Student: Which surface of the target does the binder cover?

Tutor: Mostly a face of beta strands and the loops around it, on a DUF5666 domain-containing protein from Actinomycetota. Phenylalanines and glycines lie there among polar and charged residues. The binder is a 122-residue nanobody. Every structure and binding effect here is computed, and none is measured.

Student: The target sequence is: MKKFAAPLVGAVLLASFAAAPPASAETRILTGTIADNPGSKLIVKVQRVGGDPFRIKSFRFKRLSFTCFGASPPGRVNGTVGTMKVEKGPNPFDPAKRTNVYFSEDGQLTVDGKIGVFITGIINRKGTRSSGNLGISFGDGCHADRGTGFSKFNATG

The starting nanobody is: QVQLQESGGGLVQAGGSLRLSCTTSGFNVRTFKVSWFRQAPGEEREFVGAIWWKTGITYYADSVKGRFTISRDNAKNTFYLQMNSLKTEDTAVYYCAANVVDLRTLEPALYWGQGTQVTVSS

Structure prediction before any mutation:
Amino acid sequence: MKKFAAPLVGAVLLASFAAAPPASAETRILTGTIADNPGSKLIVKVQRVGGDPFRIKSFRFKRLSFTCFGASPPGRVNGTVGTMKVEKGPNPFDPAKRTNVYFSEDGQLTVDGKIGVFITGIINRKGTRSSGNLGISFGDGCHADRGTGFSKFNATG
Amino acid sequence: QVQLQESGGGLVQAGGSLRLSCTTSGFNVRTFKVSWFRQAPGEEREFVGAIWWKTGITYYADSVKGRFTISRDNAKNTFYLQMNSLKTEDTAVYYCAANVVDLRTLEPALYWGQGTQVTVSS
């Protein structure tokens, strides 16, 4: 037994916060749009193994237009959401079938802690197309959904 | 479908307290956020506050911070708005709204209650 005990590496345990990607994983970048939000941009980094998606590495929105129910003025906002697992789940277009799905956690914030997010997404088998729903919440009821609760998104790459 | 039912509205003197309830019901849905809004006659609907279902994280409009508290009782699918130190300008119809996801289709939706009147007299 070597002396790697020394590094206990209590430092070595650092990977336990975010699972390391599998050794042969690759990243694919999808770009897209958010419905009824012209001028905004979506960037989704998908991790794949053997061509199959298993994780969303990041989900970024840029210049997302928002309005607020309270007194705060409208504006544009950027945000990055951290990792989300890709799992098999119900296909919203054919409930007899399963597809690759991902979700934000309840109470999920952007990585800077400033914006509450809600994300539901589907992604094709090769991880080249994703669509779904995005909601944001912060401040005085600020949102980007034009009053419908959520905005549709599409991204391809 | 999801239904929301507010209750607990009424008449109260300024400085008093009132607790509103919002009960959610529906099949094959998961609620992930409940919000409270209010609307006085002739005014736009105003955000009051919200709570995330699972984590219980809350946030509030500046006009009500420190006076209003949102909480939940998961056993009853019920959310509360505790309103303290009420002012006449708090007079409004109060609505709850729920952001849900349909567990079969994974489609999110926003549902609104019918509203409950709160009147604060001086």
């Amino acid at each position: 037994m070597k002396k790697f005990a020394a590094p206990l590496v209590g430092a070595v345990l650092l990977a336990s916060f975010a699972a390391a990607p599998p050794a042969s994983a690759e990243t694919r970048i999808l770009t897209g749009t958010i419905a009824d939000n012209p001028g905004s941009k979506l960037i989704v980094k998908v991790q794949r193994v053997g061509g199959d998606p298993f994780r969303i590495k990041s989900f970024r929105f840029k210049r997302l237009s928002f309005t607020c129910f309270g007194a705060s003025p409208p504006g544009r906002v950027n945000g990055t959401v951290g990792t989300m697992k890709v799992e098999k789940g119900p296909n919203p277009f054919d409930p007899a079938k399963r597809t690759n799905v991902y979700f934000s956690e309840d109470g999920q914030l952007t990585v800077d802690g400033k914006i509450g997010v809600f994300i539901t997404g589907i992604i094709n088998r090769k991880g080249t197309r994703s669509s779904g729903n995005l909601g944001i919440s912060f401040g005085d009821g600020c949102h980007a959904d034009r009053g419908t609760g959520f905005s549709k998104f599409n991204a391809t790459g | 479908q999801v239904q929301l039912q507010e209750s607990g509205g009424g008449l109260v003197q300024a400085g008093g307290s009132l607790r509103l309830s919002c009960t959610t019901s529906g099949f094959n849905v998961r609620t992930f956020k409940v919000s409270w809004f209010r609307q006085a006659p002739g005014e736009e609907r105003e955000f009051v506050g919200a709570i995330w279902w699972k984590t219980g994280i809350t946030y509030y409009a500046d006009s009500v911070k420190g006076r209003f508290t949102i909480s939940r009782d998961n056993a009853k699918n019920t959310f509360y708005l505790q309103m303290n130190s009420l002012k006449t300008e708090d007079t409004a119809v109060y609505y709850c709204a729920a952001n849900v996801v349909d567990l079969r289709t994974l489609e999110p939706a926003l549902y609104w209650g019918q509203g409950t009147q709160v009147t604060v007299s001086s």

Numbering runs sequentially along each chain, without an antibody scheme. Each mutant is made from the best nanobody so far, the template.

In the binder, Trp52 of the CDR2 loop rests on target Gly107 and Gly116, and Pro108 of CDR3 on target Phe118, Asn133 and Phe150. Is binding lost with Trp52Leu/Pro108Tyr?

Tutor: Yes, predicted binding declines sharply, and no reliable bound arrangement emerges. Tyrosine may be too large for the proline's place, but the two edits can't be judged separately here.

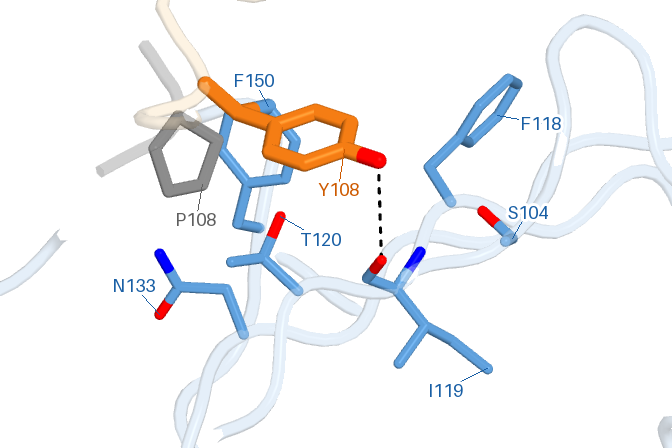
Pro108Tyr is shown with the old side chain gray, the new one orange, and target residues, including Phe118, Asn133 and Phe150, blue. In every panel, a dashed line is a polar contact in that particular model; the text follows the consensus of the predictions, so the two can differ.

Student: Binder Phe32 in CDR1 leans on target Phe118, while Glu107 in CDR3 forms a salt bridge with target Lys152. Does Phe32Ala/Glu107Asp help, hurt, or make no difference?

Tutor: It hurts badly in the prediction, leaving the binder's placement uncertain. Alanine removes an aromatic ring, and aspartate keeps the charge with less reach, so either contact could suffer.

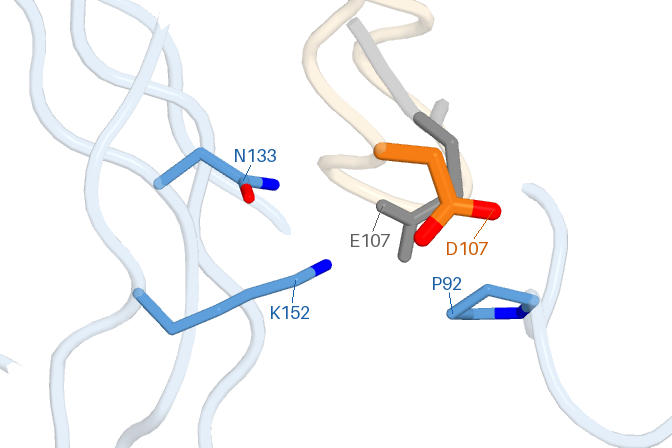
Glu107Asp is laid onto the template's pose beside target Pro92, Asn133 and Lys152.

Student: Arg104 in CDR3 only grazes target Pro90, while binder Pro108 sits against target Phe118 and Phe150. Tell me whether Arg104Phe/Pro108Ile affects binding.

Tutor: It seems to: modelled binding weakens greatly, with no trustworthy complex to inspect. Proline restricts the backbone, so replacing it may loosen CDR3, though losing the arginine could also matter.

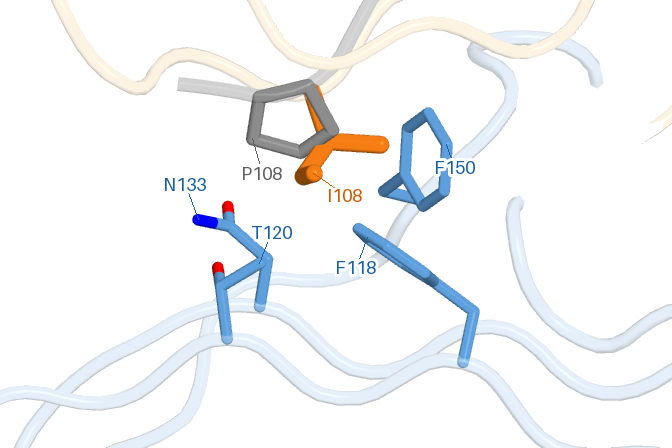
Pro108Ile is overlaid on the template's pose near target Phe118, Asn133 and Phe150.

Student: Near that proline and its aromatic partners, binder Leu110 lies on target Thr148 and Gly149. Which is predicted to bind more strongly, Pro108Thr/Leu110Gln or the template?

Tutor: The template, by a wide predicted margin. The mutant's contacts are unresolved, but both edits put polar groups where nonpolar side chains were packed, and burying those may be costly.

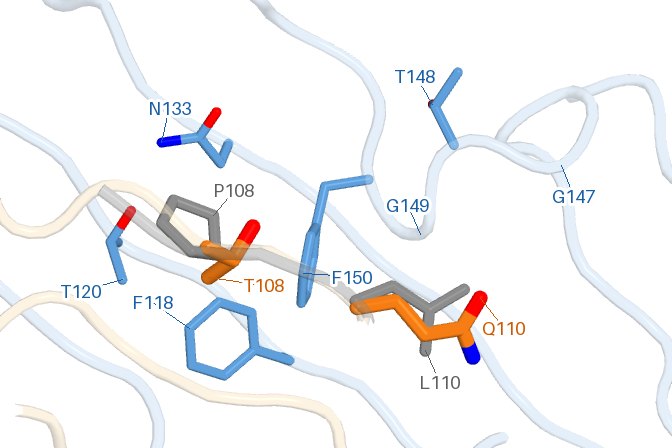
Pro108Thr/Leu110Gln is placed on the template's pose by target Phe118, Thr148, Gly149 and Phe150.

Student: What happens to affinity when Phe32Pro alone replaces the binder's ring against target Phe118?

Tutor: Predicted affinity falls. Proline still meets target Phe118, and binder Arg30 gains a salt bridge to target Asp106. Binder Trp52 and Tyr59 pick up target Ser137 and Gly141 respectively, while binder Phe47 loses target Asp140. The gains apparently can't make up for the broad aromatic surface.

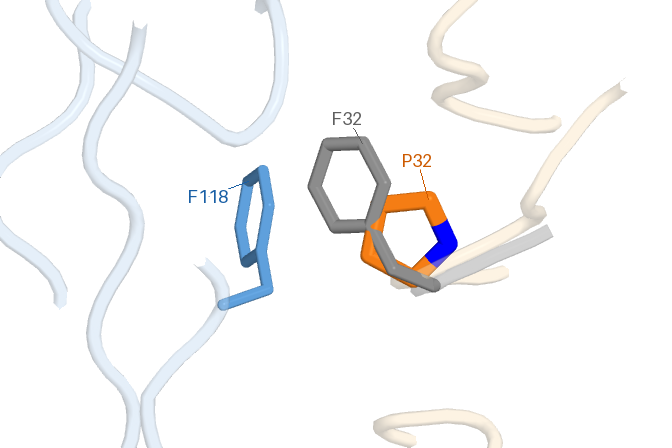
Phe32Pro appears beside target Phe118, with the template laid onto the mutant's pose.

Student: In CDR2, Ile57 has no steady partner, but Tyr59 hydrogen-bonds to target Ser137 and rests against target Phe138. Would Ile57Val/Tyr59Arg be expected to bind less well than the template?

Tutor: Yes, weaker binding is predicted, and the geometry is uncertain. Flexible, charged arginine may be a poor substitute for a ring that both packs and positions a hydroxyl, although the valine's share is unknown.

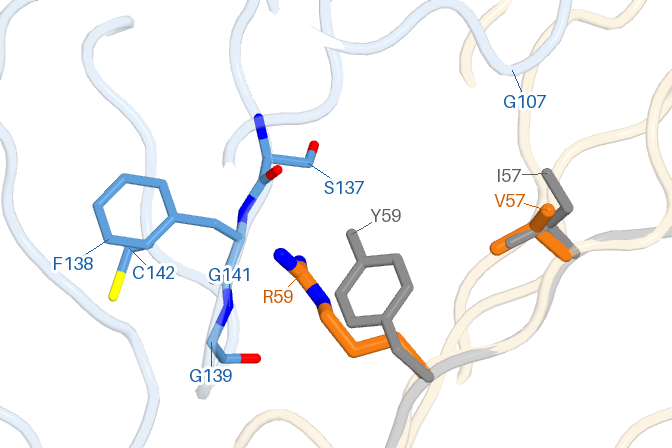
Ile57Val/Tyr59Arg is superimposed on the template's pose near target Ser137, Phe138 and Gly139.

Student: Thr55 in CDR2 brushes target Asp106 and Gly107, as binder Arg104 does target Pro90. Is binding lost with Thr55Leu/Arg104Trp?

Tutor: Yes, computed binding declines. The leucine settles on target Gly107, and the tryptophan still only skims target Pro90. Binder Arg30 even gains a hydrogen bond to the backbone of target Ser104 and a salt bridge to target Asp106. These contacts don't explain the decline.

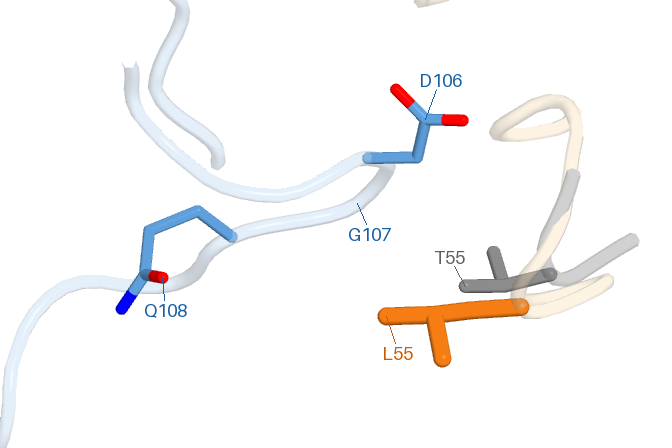
Thr55Leu is shown beside target Asp106, Gly107 and Gln108.

Student: How would you rate Pro108Gln, which changes only the binder residue against target Phe118, Asn133 and Phe150: helpful, harmful or neutral?

Tutor: Very harmful to predicted binding, with no dependable placement. This isolates the position: the compact, rigid proline probably shapes CDR3 and fits the aromatic patch in a way that a long polar side chain can't.

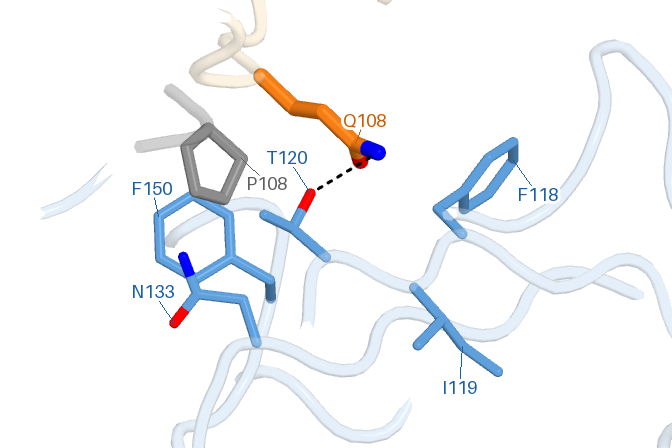
Pro108Gln is shown among target Phe118, Thr120, Asn133 and Phe150.

Student: Next door, binder Ala109 makes faint contact with target Phe150. Tell me whether Ala109Val affects binding.

Tutor: It doesn't appear to in the prediction, so the template stays. Valine finds no steady target partner, which suggests that this side chain contributes little directly.

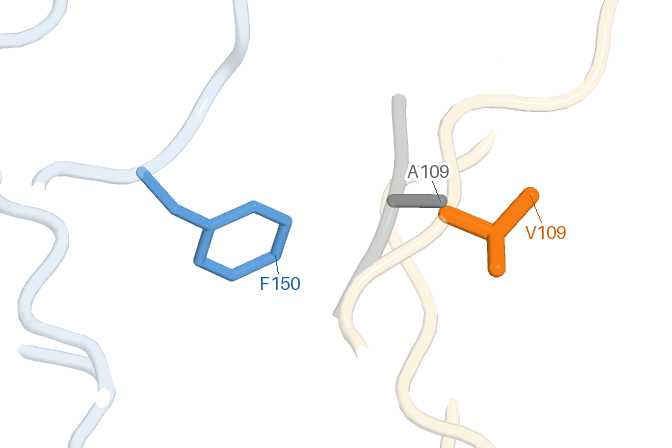
Ala109Val is shown near target Phe150.

Student: Binder Trp52 covers target Gly107 and Gly116, and binder Leu110 covers target Thr148 and Gly149. How does Trp52Tyr/Leu110Met rank against the template?

Tutor: The template is predicted to bind more strongly. The mutant can't be placed with confidence, so the cause is unclear. Keeping one residue aromatic and the other hydrophobic is apparently not enough.

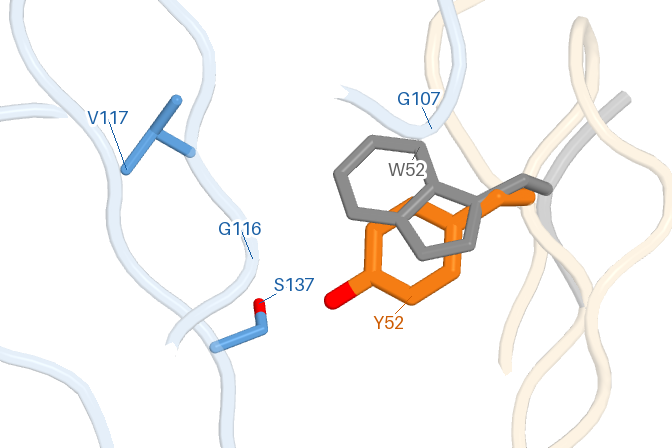
Trp52Tyr is laid onto the template's pose by target Gly107, Gly116 and Ser137.

Student: What happens to affinity with Trp52Tyr/Thr55Tyr, which replaces the tryptophan on those glycines and the threonine skirting target Asp106 and Gly107?

Tutor: Modelled affinity falls, again without a reliable complex. Both mutants carrying binder Tyr52 fare worse, which casts suspicion on it, but neither tests it alone.

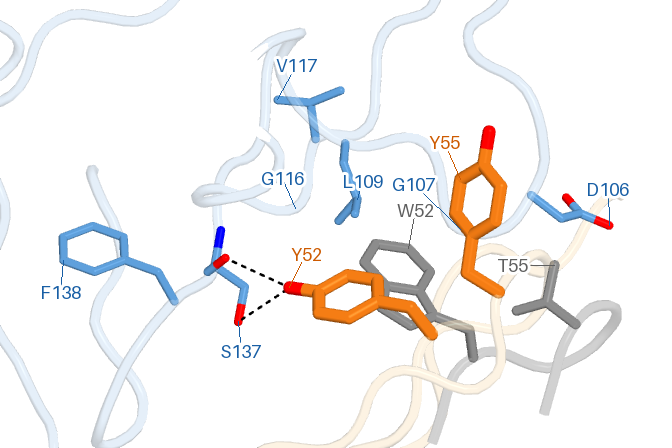
Trp52Tyr/Thr55Tyr is shown with target Asp106, Gly107, Gly116 and Ser137.

Student: Phe32Leu/Glu107Asp alters the binder's contact with target Phe118 and its bridge to target Lys152. Is this mutant predicted to bind less well than the template?

Tutor: Yes, much weaker binding is expected, and the new contacts are uncertain. Leucine offers more hydrophobic bulk than alanine, yet this pair also does badly. The missing ring, the shorter acid, or both could be responsible.

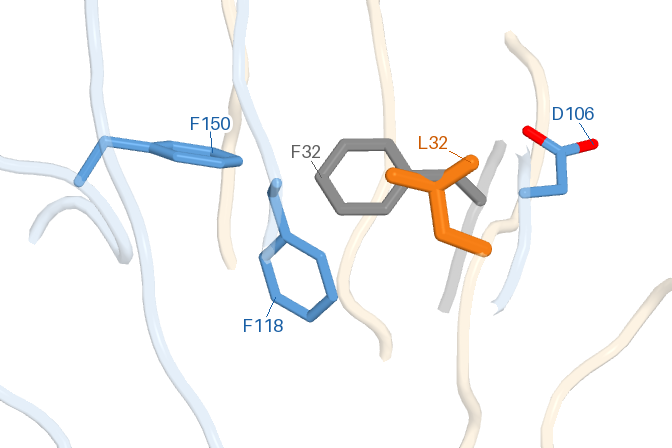
Phe32Leu is shown near target Asp106, Phe118 and Phe150.

Student: Trp53 in CDR2 has no stable target contact, and binder Ala109 just reaches target Phe150. Is binding lost with Trp53Gly/Ala109Phe?

Tutor: No, predicted binding improves, and this mutant becomes the template. The glycine lightly touches target Asp106 and Gly107, while the phenylalanine has no steady partner. The clearer gains are nearby: binder Trp52 meets target Ser137 and hydrogen-bonds to the backbone of target Gln108, and binder Tyr59 bonds to the backbone of target Ser137. Removing bulk may let CDR2 settle closer, though neither edit can take sole credit.

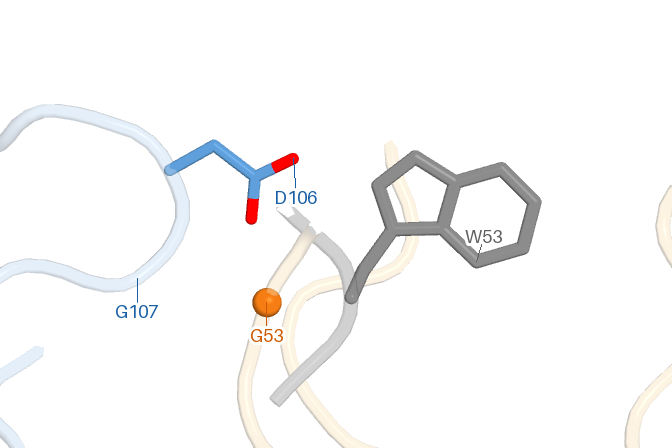
Trp53Gly appears by target Asp106 and Gly107, with the earlier binder laid onto the mutant's pose.

Student: Binder Trp52 now touches target Gly107, Gly116, Val117, Phe118 and Ser137, besides bonding to target Gln108. Rate Trp52Leu: helps, hurts, or neutral?

Tutor: It helps, by prediction, and is carried into the template. Leucine only brushes target Gly107, Leu109, Gly116 and Ser137. Binder Arg30 gains contact with target Phe118 and a hydrogen bond to the backbone of target Ser104, and binder Phe32 reaches target Gly116, although binder Pro108 loses target Phe118.

A side chain smaller than tryptophan or tyrosine may let CDR1 approach more closely. This also points to the proline edit as the trouble in Trp52Leu/Pro108Tyr, though that mutant has a different background.

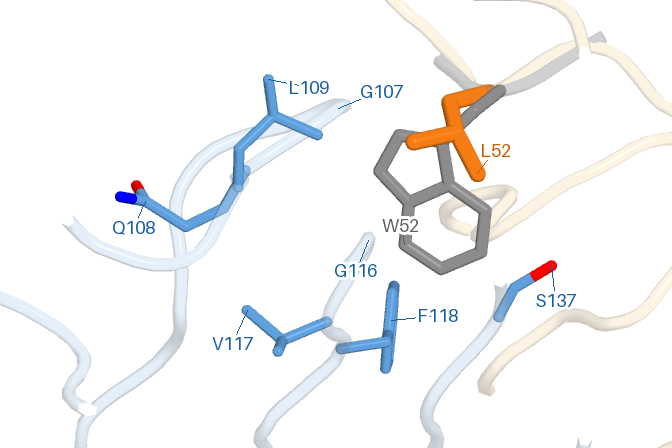
Trp52Leu is shown with target Gly107, Leu109, Gly116 and Ser137.

Student: Asn99 in CDR3 hydrogen-bonds to the backbone of target Thr148 and lies against target Phe150. Tell me whether Asn99Ser affects binding.

Tutor: It doesn't appear to: computed binding is comparable, and the template keeps asparagine. Serine retains the contact with target Phe150 but loses the hydrogen bond, and binder Thr55 no longer rests on target Gly107. Neither lost contact seems essential.

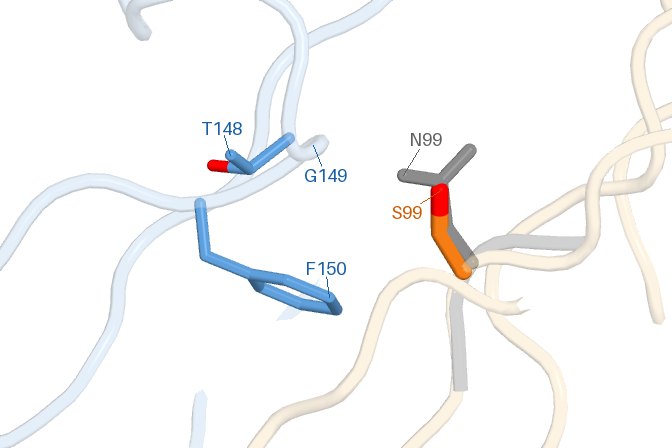
Asn99Ser is shown beside target Thr148, Gly149 and Phe150.

Student: Binder Phe32 now nestles among target Gly116, Val117, Phe118, Gly135, Ile136, Ser137 and Phe150. Rank Phe32Arg against the template: which is expected to bind more strongly?

Tutor: The template is predicted to bind far more strongly, and the mutant has no convincing placement. The target's glycines probably leave a shallow hollow, edged by phenylalanines, that suits a flat ring. Arginine would bring a charge there with no acid among those neighbours to balance it.

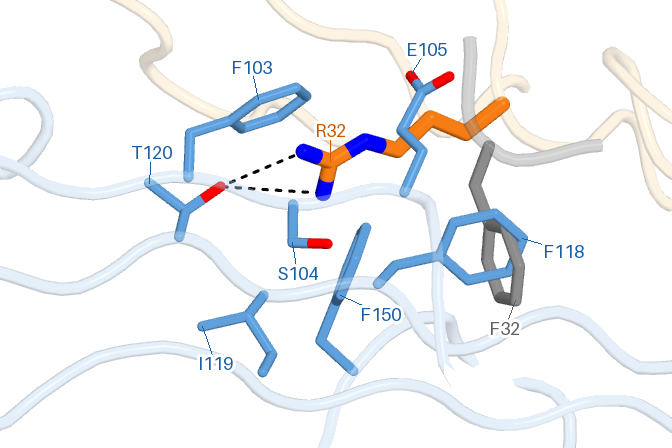
Phe32Arg is shown near target Phe103, Phe118 and Phe150.

Student: Phe32Leu/Pro108Ile replaces that same ring and the proline against target Asn133 and Phe150. Would it be expected to bind less well than the template?

Tutor: Yes, far weaker binding is predicted, with no dependable contacts to examine. Both replacements are hydrophobic, so shape or rigidity probably matters at one or both positions.

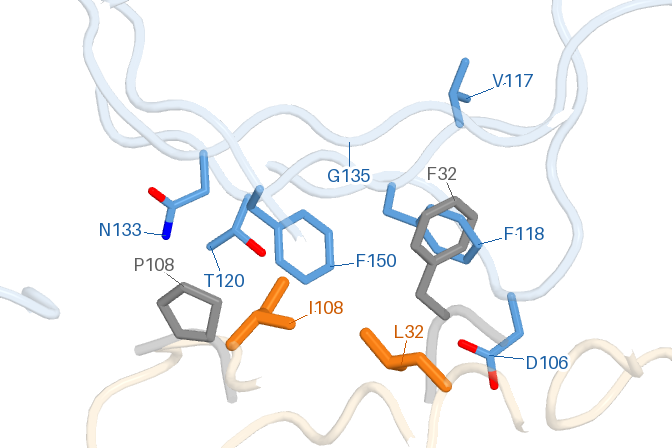
Phe32Leu/Pro108Ile is shown among target Phe118, Asn133, Gly135 and Phe150.

Student: Which design ranks best overall?

Tutor: The one carrying Trp52Leu/Trp53Gly/Ala109Phe. It is predicted to bind far better than the start, and its interface is modelled with confidence.

Its sequence is: QVQLQESGGGLVQAGGSLRLSCTTSGFNVRTFKVSWFRQAPGEEREFVGAILGKTGITYYADSVKGRFTISRDNAKNTFYLQMNSLKTEDTAVYYCAANVVDLRTLEPFLYWGQGTQVTVSS

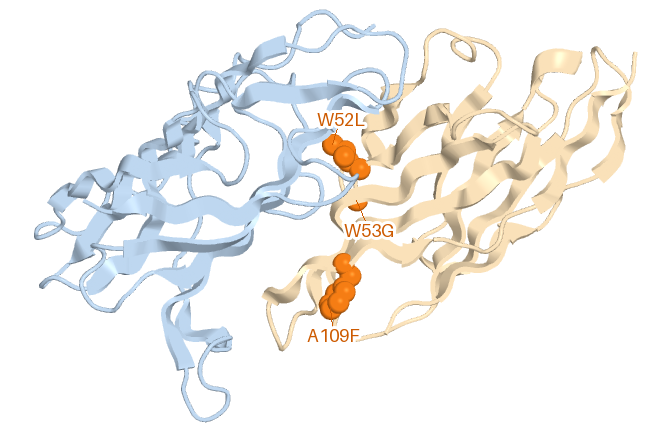
The whole final complex shows the target in pale blue and the binder in pale orange, with orange spheres marking the side chains changed by Trp52Leu/Trp53Gly/Ala109Phe.

Student: What does this target want from a binder?

Tutor: The predictions favor a close fit around target Phe118 and Phe150, with flat, aromatic Phe32 and compact, rigid Pro108 on the binder. Single edits support both, and every mutant that changes either fares worse.

They also favor keeping binder Tyr59 for packing and hydrogen bonding at target Ser137, binder Glu107 for a negative charge that reaches target Lys152, and binder Leu110 for nonpolar contact with target Thr148. That evidence is weaker, because it comes from paired edits. Binder Lys33 bonds to target Ser137, and framework Phe37 and Phe47 cover target Phe69, but no mutant tests them.

In CDR2, the predictions favor less bulk: leucine at 52 and glycine at 53, the latter seen only together with Phe109 in CDR3. Binder positions 99 and 109 tolerate some change. The things to avoid are charge or loss of the aromatic ring at binder position 32, replacing the proline at 108, and assuming that a larger side chain with more contacts means better predicted binding.